A binder for this site on Saccharibacter peroxiredoxin has to satisfy two kinds of chemistry at once. The site's helices and loops set greasy alanine and leucine side chains right beside acids, amides and a serine, groups that give up their hydrogen bonds to water when covered.

The target sequence: MSVLMYDVGITLSDCSWERHHHAFTLACSFLALNRSVLIFAGGRSVLTLSEKMEGLDGALSDDLLKARQIPSLRELRDAIISLGGAFMACETGMKMAGLSSDDLMAGIRVRGMVSFLTEVGSHPIMTL

The starting antibody Fv: VH: QVQLKESGPGLVAPSQSLSITCTVSGFSFAIHNIHWVRQPPGKGLEWLGMMYTSGSTNYNSALKSRLSISKDNSKSQVFLKMNSLQTDDTAMYYCASSFKFLPYLMFYWGQGTSVTVSS VL: DIVMTQSPSSLAMSVGQKVTMNCKSSQSLLNSETQKNYLAWYQQKPGQSPKLLIYFATKRKSGVPDRFIGSGSGTDFTLTISSVEAEDLADYFCQQHLSGLVTFGGGTKVEIK

Predicted complex (target, then binder):
Amino acid sequence: MSVLMYDVGITLSDCSWERHHHAFTLACSFLALNRSVLIFAGGRSVLTLSEKMEGLDGALSDDLLKARQIPSLRELRDAIISLGGAFMACETGMKMAGLSSDDLMAGIRVRGMVSFLTEVGSHPIMTL
Amino acid sequence: QVQLKESGPGLVAPSQSLSITCTVSGFSFAIHNIHWVRQPPGKGLEWLGMMYTSGSTNYNSALKSRLSISKDNSKSQVFLKMNSLQTDDTAMYYCASSFKFLPYLMFYWGQGTSVTVSS
Amino acid sequence: DIVMTQSPSSLAMSVGQKVTMNCKSSQSLLNSETQKNYLAWYQQKPGQSPKLLIYFATKRKSGVPDRFIGSGSGTDFTLTISSVEAEDLADYFCQQHLSGLVTFGGGTKVEIK
Repeated sequence: MSVLMYDVGITLSDCSWERHHHAFTLACSFLALNRSVLIFAGGRSVLTLSEKMEGLDGALSDDLLKARQIPSLRELRDAIISLGGAFMACETGMKMAGLSSDDLMAGIRVRGMVSFLTEVGSHPIMTL
Repeated sequence: QVQLKESGPGLVAPSQSLSITCTVSGFSFAIHNIHWVRQPPGKGLEWLGMMYTSGSTNYNSALKSRLSISKDNSKSQVFLKMNSLQTDDTAMYYCASSFKFLPYLMFYWGQGTSVTVSS
Repeated sequence: DIVMTQSPSSLAMSVGQKVTMNCKSSQSLLNSETQKNYLAWYQQKPGQSPKLLIYFATKRKSGVPDRFIGSGSGTDFTLTISSVEAEDLADYFCQQHLSGLVTFGGGTKVEIK
């Protein structure tokens, strides 16, 4: 059993596309400065960790994102993973969103807030 | 998935120009810079240049006068042009990408295209 | 430009042996704000394109086996394969990722005997 200590914790609790776009950009920026990041998706935020990534409020269309050269939320999520960032899905959030573990992308742990706090330790936590 | 694929002429005569296309899929130019790197047979890697997400470019100092990089966002393509080819420009040519956030670190590479400069 | 120098140019090892190769830069790769050394290692197996192994001198890219160990700081860096396997037959290149005029080392060829 190992204790993982992330440099920064980020927690989200809703399904706002724009809020997640900003939060995921922030996570990428931490990782580019070599600060490890753990993201806890609470409430319906767990929808951003699903394979389908559907049901988000205010999502911009793929055509608009391409036309304006805005990265998709999926691109940002993939970048976070590639740069060594981590995600944790809230168990209660899964129930709120009606998701099962099979709906999540591979390798996502379904845990509670205590697990998130344990893995961040005394390091900064941001709620967005 | 992120993929990069180079397409080039294969054989080019000396003094002519080289044009190579890098076609990308699975990502956009919004957060990925594109680099060009070549490797002569049996030799090491030589960085040629890059295009930032902004469209700005940067080139290997020794080759700058012969190089240009451009892109077509609608086709998801980046182009390398090199003028005044000589036989020592014979190499495998790669495109590679870096994240905008960490611009000089090449996370993804194409499979390369072979270019031979011979008369 | 930051000149990158690798040694040795080639080496041969038996499976299970420890492989060590070195990379030196003409100037420090330490960024004082991030406190990280901007040195990457790439593996290129025969007939393949390069693959990123290590960045920030010590950080393994996701999926890279634990036997690949990056170390060093400033101008002196080392890639170690703690127990080499047959699949590790490759050329290994260091690259500084600090400056926008990107430069690679000359490479180290690792053969398995």

HC and LC mark the antibody's heavy and light chains, each numbered sequentially. Every variant is built on the template, meaning the best design so far. All structures and binding effects here come from computation, and none has been measured in a lab.

## Variant 1: HC 31 and LC 56

This variant puts valine in place of HC Ile31, which rests on target Pro71 and Glu75, and lysine in place of LC Phe56, which lies against target Asn34. The model predicts greatly impaired binding. No reliable pose emerges, so contacts cannot explain the loss or divide the blame.

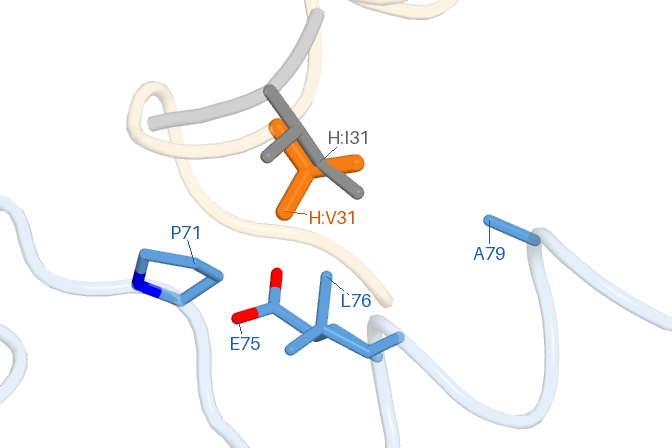
Valine in place of HC Ile31 near target Pro71 and Glu75, with the old side chain gray, the new orange and the target blue. Here and below, any dashes link polar atoms that lie close in one sampled model; some don't hold up in repeat predictions, and the text doesn't count them.

## Variant 2: HC 101 and 107

Serine goes in place of HC Phe101, which touches target Cys28, and methionine in place of HC Phe107, which covers target Ser82 and Leu83. The binder is predicted to underperform the template. Serine only grazes target Cys28 and Ala32, and methionine keeps just Leu83. Lost aromatic packing probably outweighs a new hydrogen bond from HC Asn73 to target Gln69.

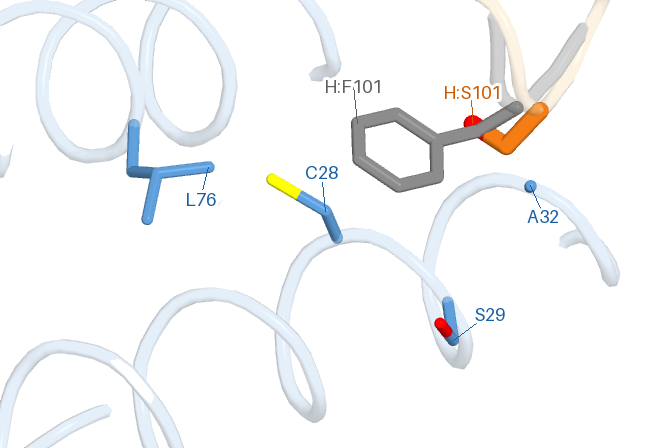
Serine in place of HC Phe101, near target Cys28 and Ala32.

## Variant 3: HC 28 and 101

Arginine goes in place of both HC Ser28, which hydrogen-bonds to target Glu75, and HC Phe101, beside target Cys28. The modelled interaction is strongly disfavoured, with no trustworthy pose. Bulky, charged side chains may fit poorly at either spot.

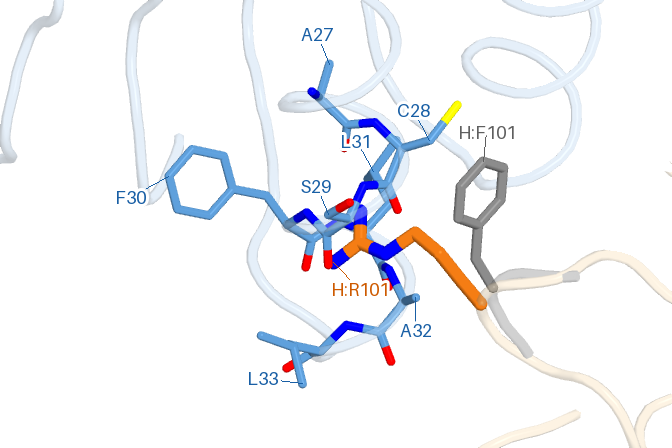
Arginine in place of HC Phe101, overlaid on the template's pose beside target Ala27 through Leu33.

## Variant 4: HC 99 and 107

Next come leucine in place of HC Phe99 and tyrosine in place of HC Phe107. Both old rings touch target Ser82 and Leu83, and Phe99 also reaches target Ala79. Computed binding is impaired. Leucine loses Ser82, while tyrosine hydrogen-bonds to the Ser82 backbone but loses Leu83. Thinner coverage of this helix is a plausible cause.

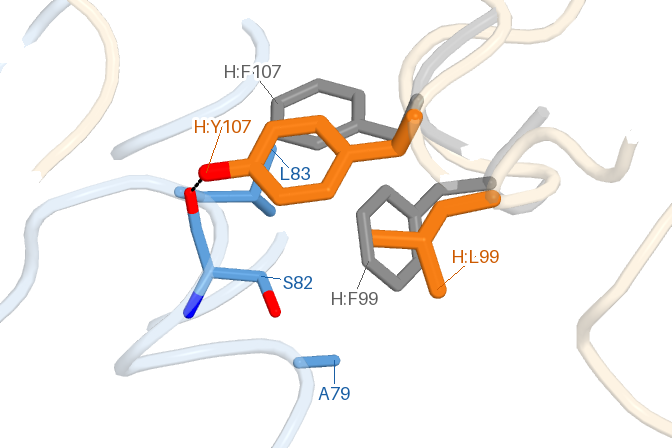
Leucine and tyrosine in place of HC Phe99 and Phe107, near target Ala79, Ser82 and Leu83.

## Variant 5: HC 53 and 101

Isoleucine goes in place of HC Thr53, which skims target Gln69, and histidine in place of HC Phe101, the partner of target Cys28. In the model, the binder falls far below the template. Isoleucine still only skims Gln69, and histidine trades Cys28 for target Ala32. A polar ring may suit this greasy patch poorly, though neither edit is tested alone.

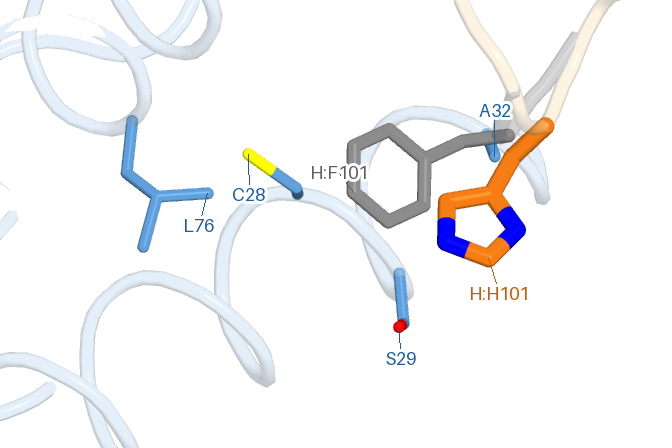
Histidine in place of HC Phe101, near target Cys28 and Ala32.

## Variant 6: HC 27 and 107

Here histidine stands in place of HC Phe27, which hardly reaches target Glu75, and tyrosine in place of HC Phe107, over target Ser82 and Leu83. The interaction is predicted to be favoured, and both edits enter the template.

Histidine settles against target Glu75 and Asp78, hydrogen-bonding to the latter. Tyrosine bonds to the Ser82 backbone, and HC Phe101 gains target Leu76. Both new rings can donate hydrogen bonds, which likely suits these oxygen-rich surroundings.

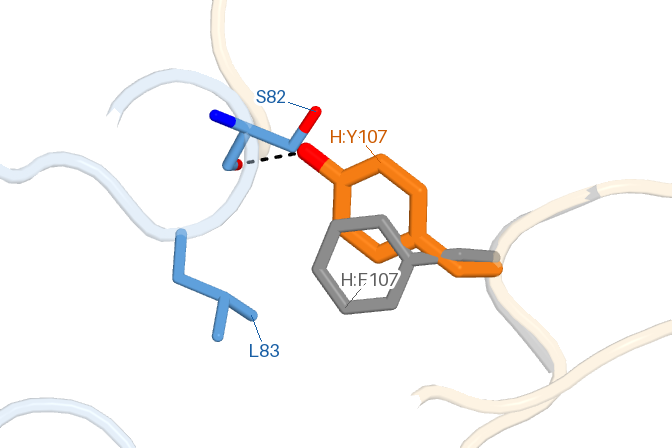
Tyrosine in place of HC Phe107, near target Ser82 and Leu83.

## Variant 7: LC 36

The only edit is glutamine in place of LC Lys36, which leans on target Asn34. The model predicts improved binding, so the edit is kept. Glutamine preserves the contact and adds a hydrogen bond, probably because two amides offer each other matching donors and acceptors.

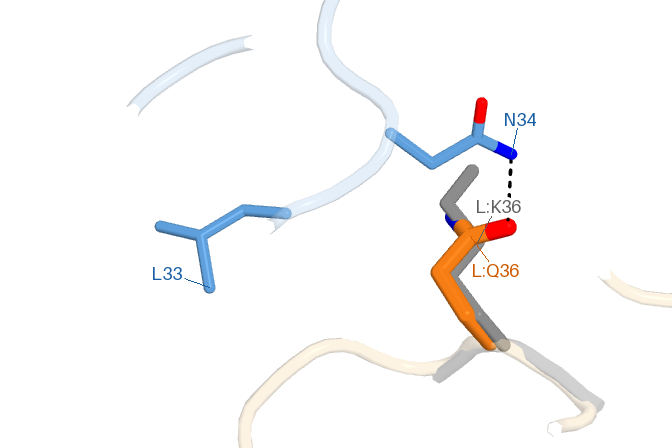
Glutamine in place of LC Lys36, near target Leu33 and Asn34.

## Variant 8: HC 29 and 99

Leucine goes in place of HC Phe29, which has no lasting target contact, and tyrosine in place of HC Phe99, on target Ala79, Ser82 and Leu83. The binder is expected to outbind the template, and both edits carry forward.

Tyrosine retains that packing and hydrogen-bonds to Ser82. Leucine merely brushes target Gln69, against which HC Asn73 now rests. The new bond is a tempting explanation, but a paired edit cannot establish it.

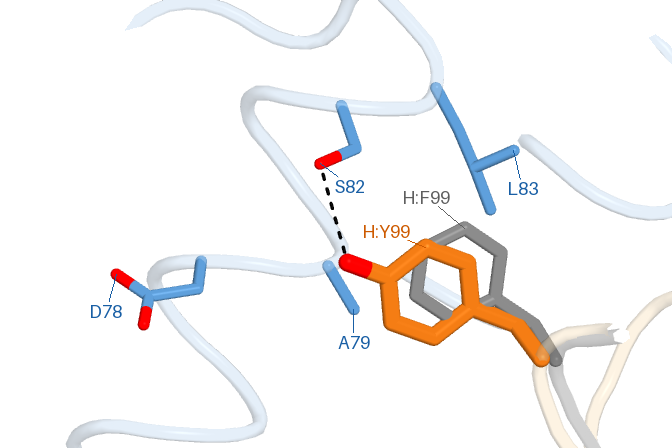
Tyrosine in place of HC Phe99, near target Ala79, Ser82 and Leu83.

## Variant 9: HC 31 and 107

Glycine goes in place of HC Ile31, now touching target Pro71, Glu75 and Leu76, and phenylalanine in place of HC Tyr107, which bonds to target Ser82 and covers Leu83. The computed interaction is disfavoured.

Glycine scarcely reaches the target, and phenylalanine holds only Leu83. HC His27 and Phe101 lose packing against target Asp78 and Leu76, respectively. New contacts, from HC His32 to target Glu75 and HC Phe101 to target Thr25, apparently cannot compensate.

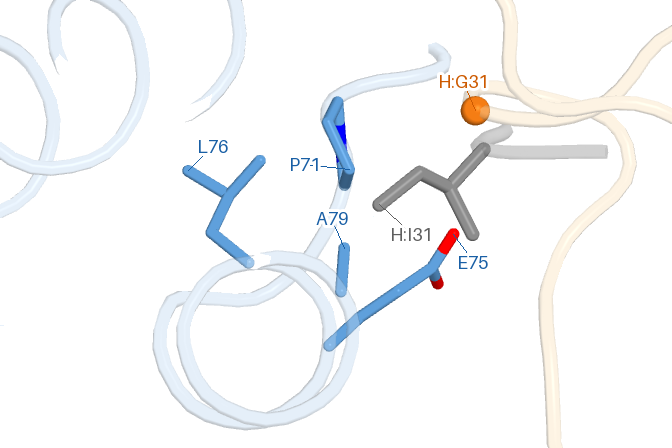
Glycine in place of HC Ile31, near target Pro71, Glu75 and Leu76.

## Variant 10: HC 27

Phenylalanine returns in place of HC His27, which touches target Glu75 and hydrogen-bonds to Asp78. Modelled binding is impaired. The ring loses Asp78 and only grazes Glu75. This single edit shows that histidine matters to the prediction, likely by giving the acid a polar partner.

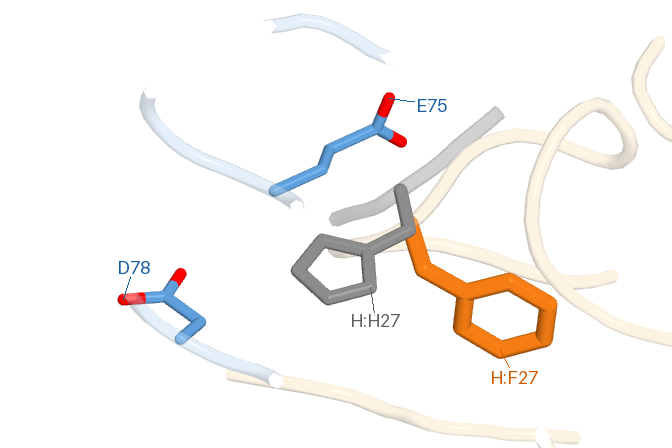
Phenylalanine in place of HC His27, near target Glu75 and Asp78.

## Variant 11: HC 99

Phenylalanine returns in place of HC Tyr99, whose hydroxyl bonds to target Ser82. The binder is predicted to roughly match the template, which keeps tyrosine. The bond disappears, but packing against target Ala79, Ser82 and Leu83 survives, so the ring seems to be what counts. That points to HC Leu29 for the gain in variant 8, although its faint contact does not explain why.

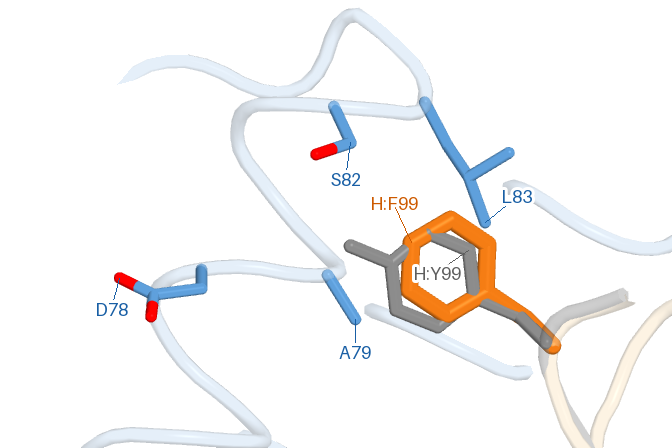
Phenylalanine in place of HC Tyr99, near target Ala79, Ser82 and Leu83.

## Variant 12: HC 101 and LC 56

Tyrosine goes in place of HC Phe101, against target Cys28 and Leu76, and glutamine in place of LC Phe56, against target Asn34. The model disfavours the interaction. Tyrosine loses Leu76, glutamine touches Asn34 without a hydrogen bond, and LC Thr34 picks up target Leu33. Either edit may add polarity where it finds no partner.

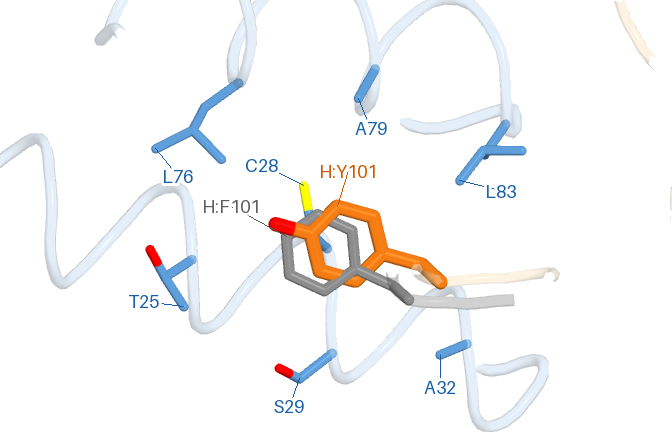
Tyrosine in place of HC Phe101, near target Cys28 and Leu76.

## Variant 13: HC 28 and 99

Alanine goes in place of HC Ser28 and histidine in place of HC Tyr99, residues that hydrogen-bond to target Glu75 and Ser82, respectively. Predicted binding is severely impaired.

Alanine keeps only the backbone bond to Glu75, and histidine bonds to Ser82 but no longer packs against it. Despite some new contacts elsewhere, HC His27 loses target Asp78 and HC Ala30 loses target Ile70. Removing the serine hydroxyl may unsettle this loop, though either edit could be responsible.

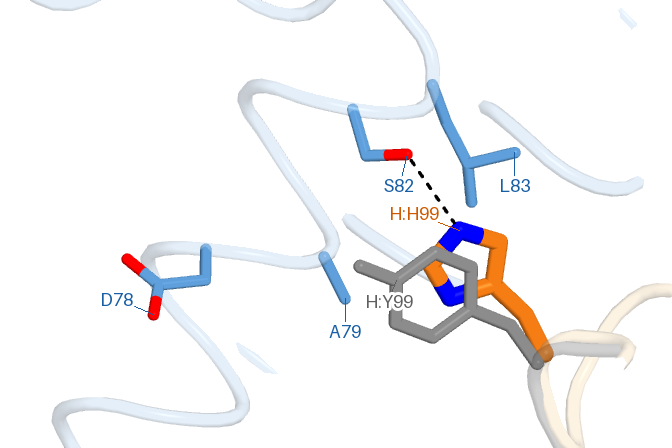
Histidine in place of HC Tyr99, near target Ala79, Ser82 and Leu83.

## Variant 14: HC 99

Glutamate goes in place of HC Tyr99, which spans target Ala79, Ser82 and Leu83. The binder is expected to underperform the template. Glutamate loses Ser82 entirely, and HC Tyr107 slips off Leu83. A charge is probably costly to bury on this largely nonpolar surface.

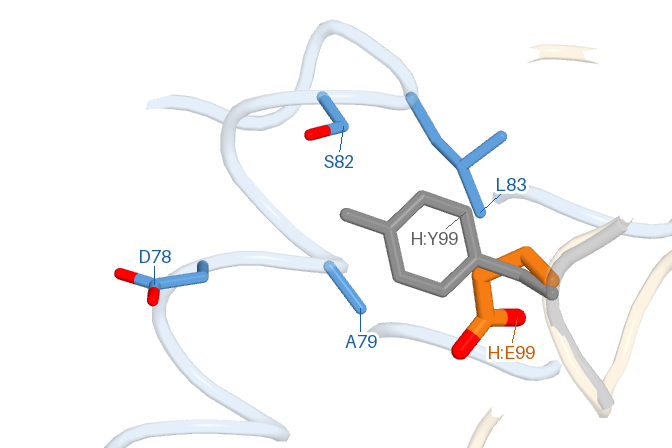
Glutamate in place of HC Tyr99, near target Asp78, Ala79, Ser82 and Leu83.

## Variant 15: HC 27 and 107

Phenylalanine goes in place of both HC His27, bonded to target Asp78, and HC Tyr107, bonded to the target's Ser82 backbone. The modelled interaction is disfavoured. Both bonds vanish, HC Phe101 shifts from target Leu76 to Leu83, and HC Asn73 bonds to target Gln69. Losing histidine could account for the result, leaving the tyrosine's contribution unresolved.

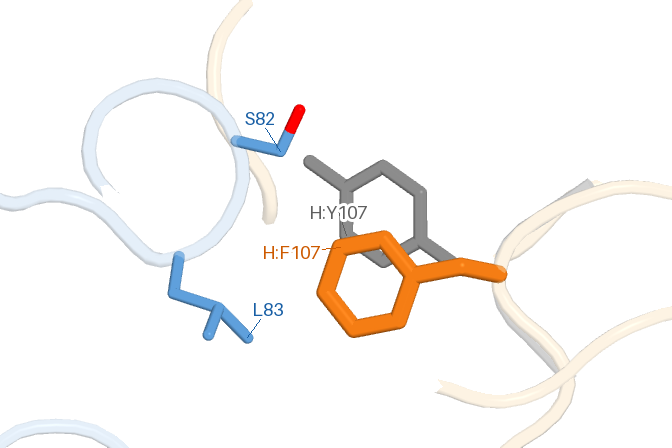
Phenylalanine in place of HC Tyr107, near target Ser82 and Leu83.

## Variant 16: HC 27 and 99

Phenylalanine goes in place of HC His27 and Tyr99, the hydrogen-bond partners of target Asp78 and Ser82. The model predicts impaired binding. Both bonds are lost, while HC 99 keeps its packing and HC Asn73 bonds to target Gln69. Given variants 10 and 11, the missing histidine is the likely cause.

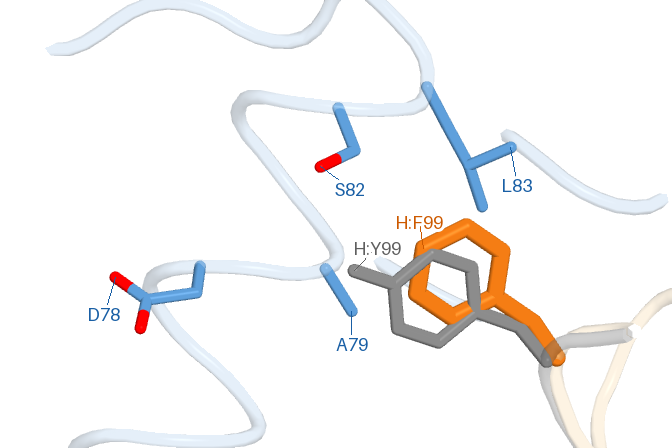
Phenylalanine in place of HC Tyr99, beside target Ala79, Ser82 and Leu83.

## What this target wants

The best design is variant 8, carrying HC His27, Leu29, Tyr99 and Tyr107 with LC Gln36. Its interface is confidently modelled, and its predicted binding is far better than the starting antibody's.

Its sequence: VH: QVQLKESGPGLVAPSQSLSITCTVSGHSLAIHNIHWVRQPPGKGLEWLGMMYTSGSTNYNSALKSRLSISKDNSKSQVFLKMNSLQTDDTAMYYCASSYKFLPYLMYYWGQGTSVTVSS VL: DIVMTQSPSSLAMSVGQKVTMNCKSSQSLLNSETQQNYLAWYQQKPGQSPKLLIYFATKRKSGVPDRFIGSGSGTDFTLTISSVEAEDLADYFCQQHLSGLVTFGGGTKVEIK

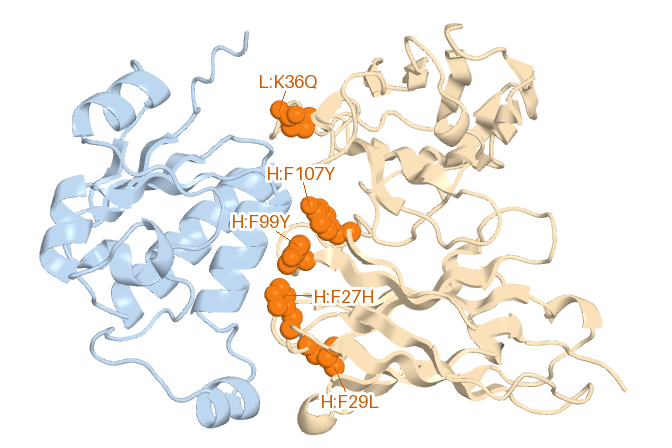
The final complex, with the target pale blue, the binder pale orange and the changed side chains as orange spheres.

The predictions favour hydrogen-bonding partners for the target's acid and amide groups. The clearest cases are histidine at HC 27 for target Asp78 and glutamine at LC 36 for target Asn34. Leucine at HC 29 also seems useful, perhaps indirectly.

Over target Ala79, Ser82 and Leu83, they favour a large aromatic ring at HC 99, where phenylalanine and tyrosine do about equally well and glutamate does worse. Tyrosine at HC 107 adds a bond to the target backbone, though its separate value is unknown.

On the weaker evidence of paired edits, they favour keeping HC Ser28 for target Glu75, along with the hydrophobic bulk of HC Ile31, HC Phe101 and LC Phe56. The edits to avoid are those that shrink these packing residues or make them polar, and those that leave the target's acids without their hydrogen-bond donors.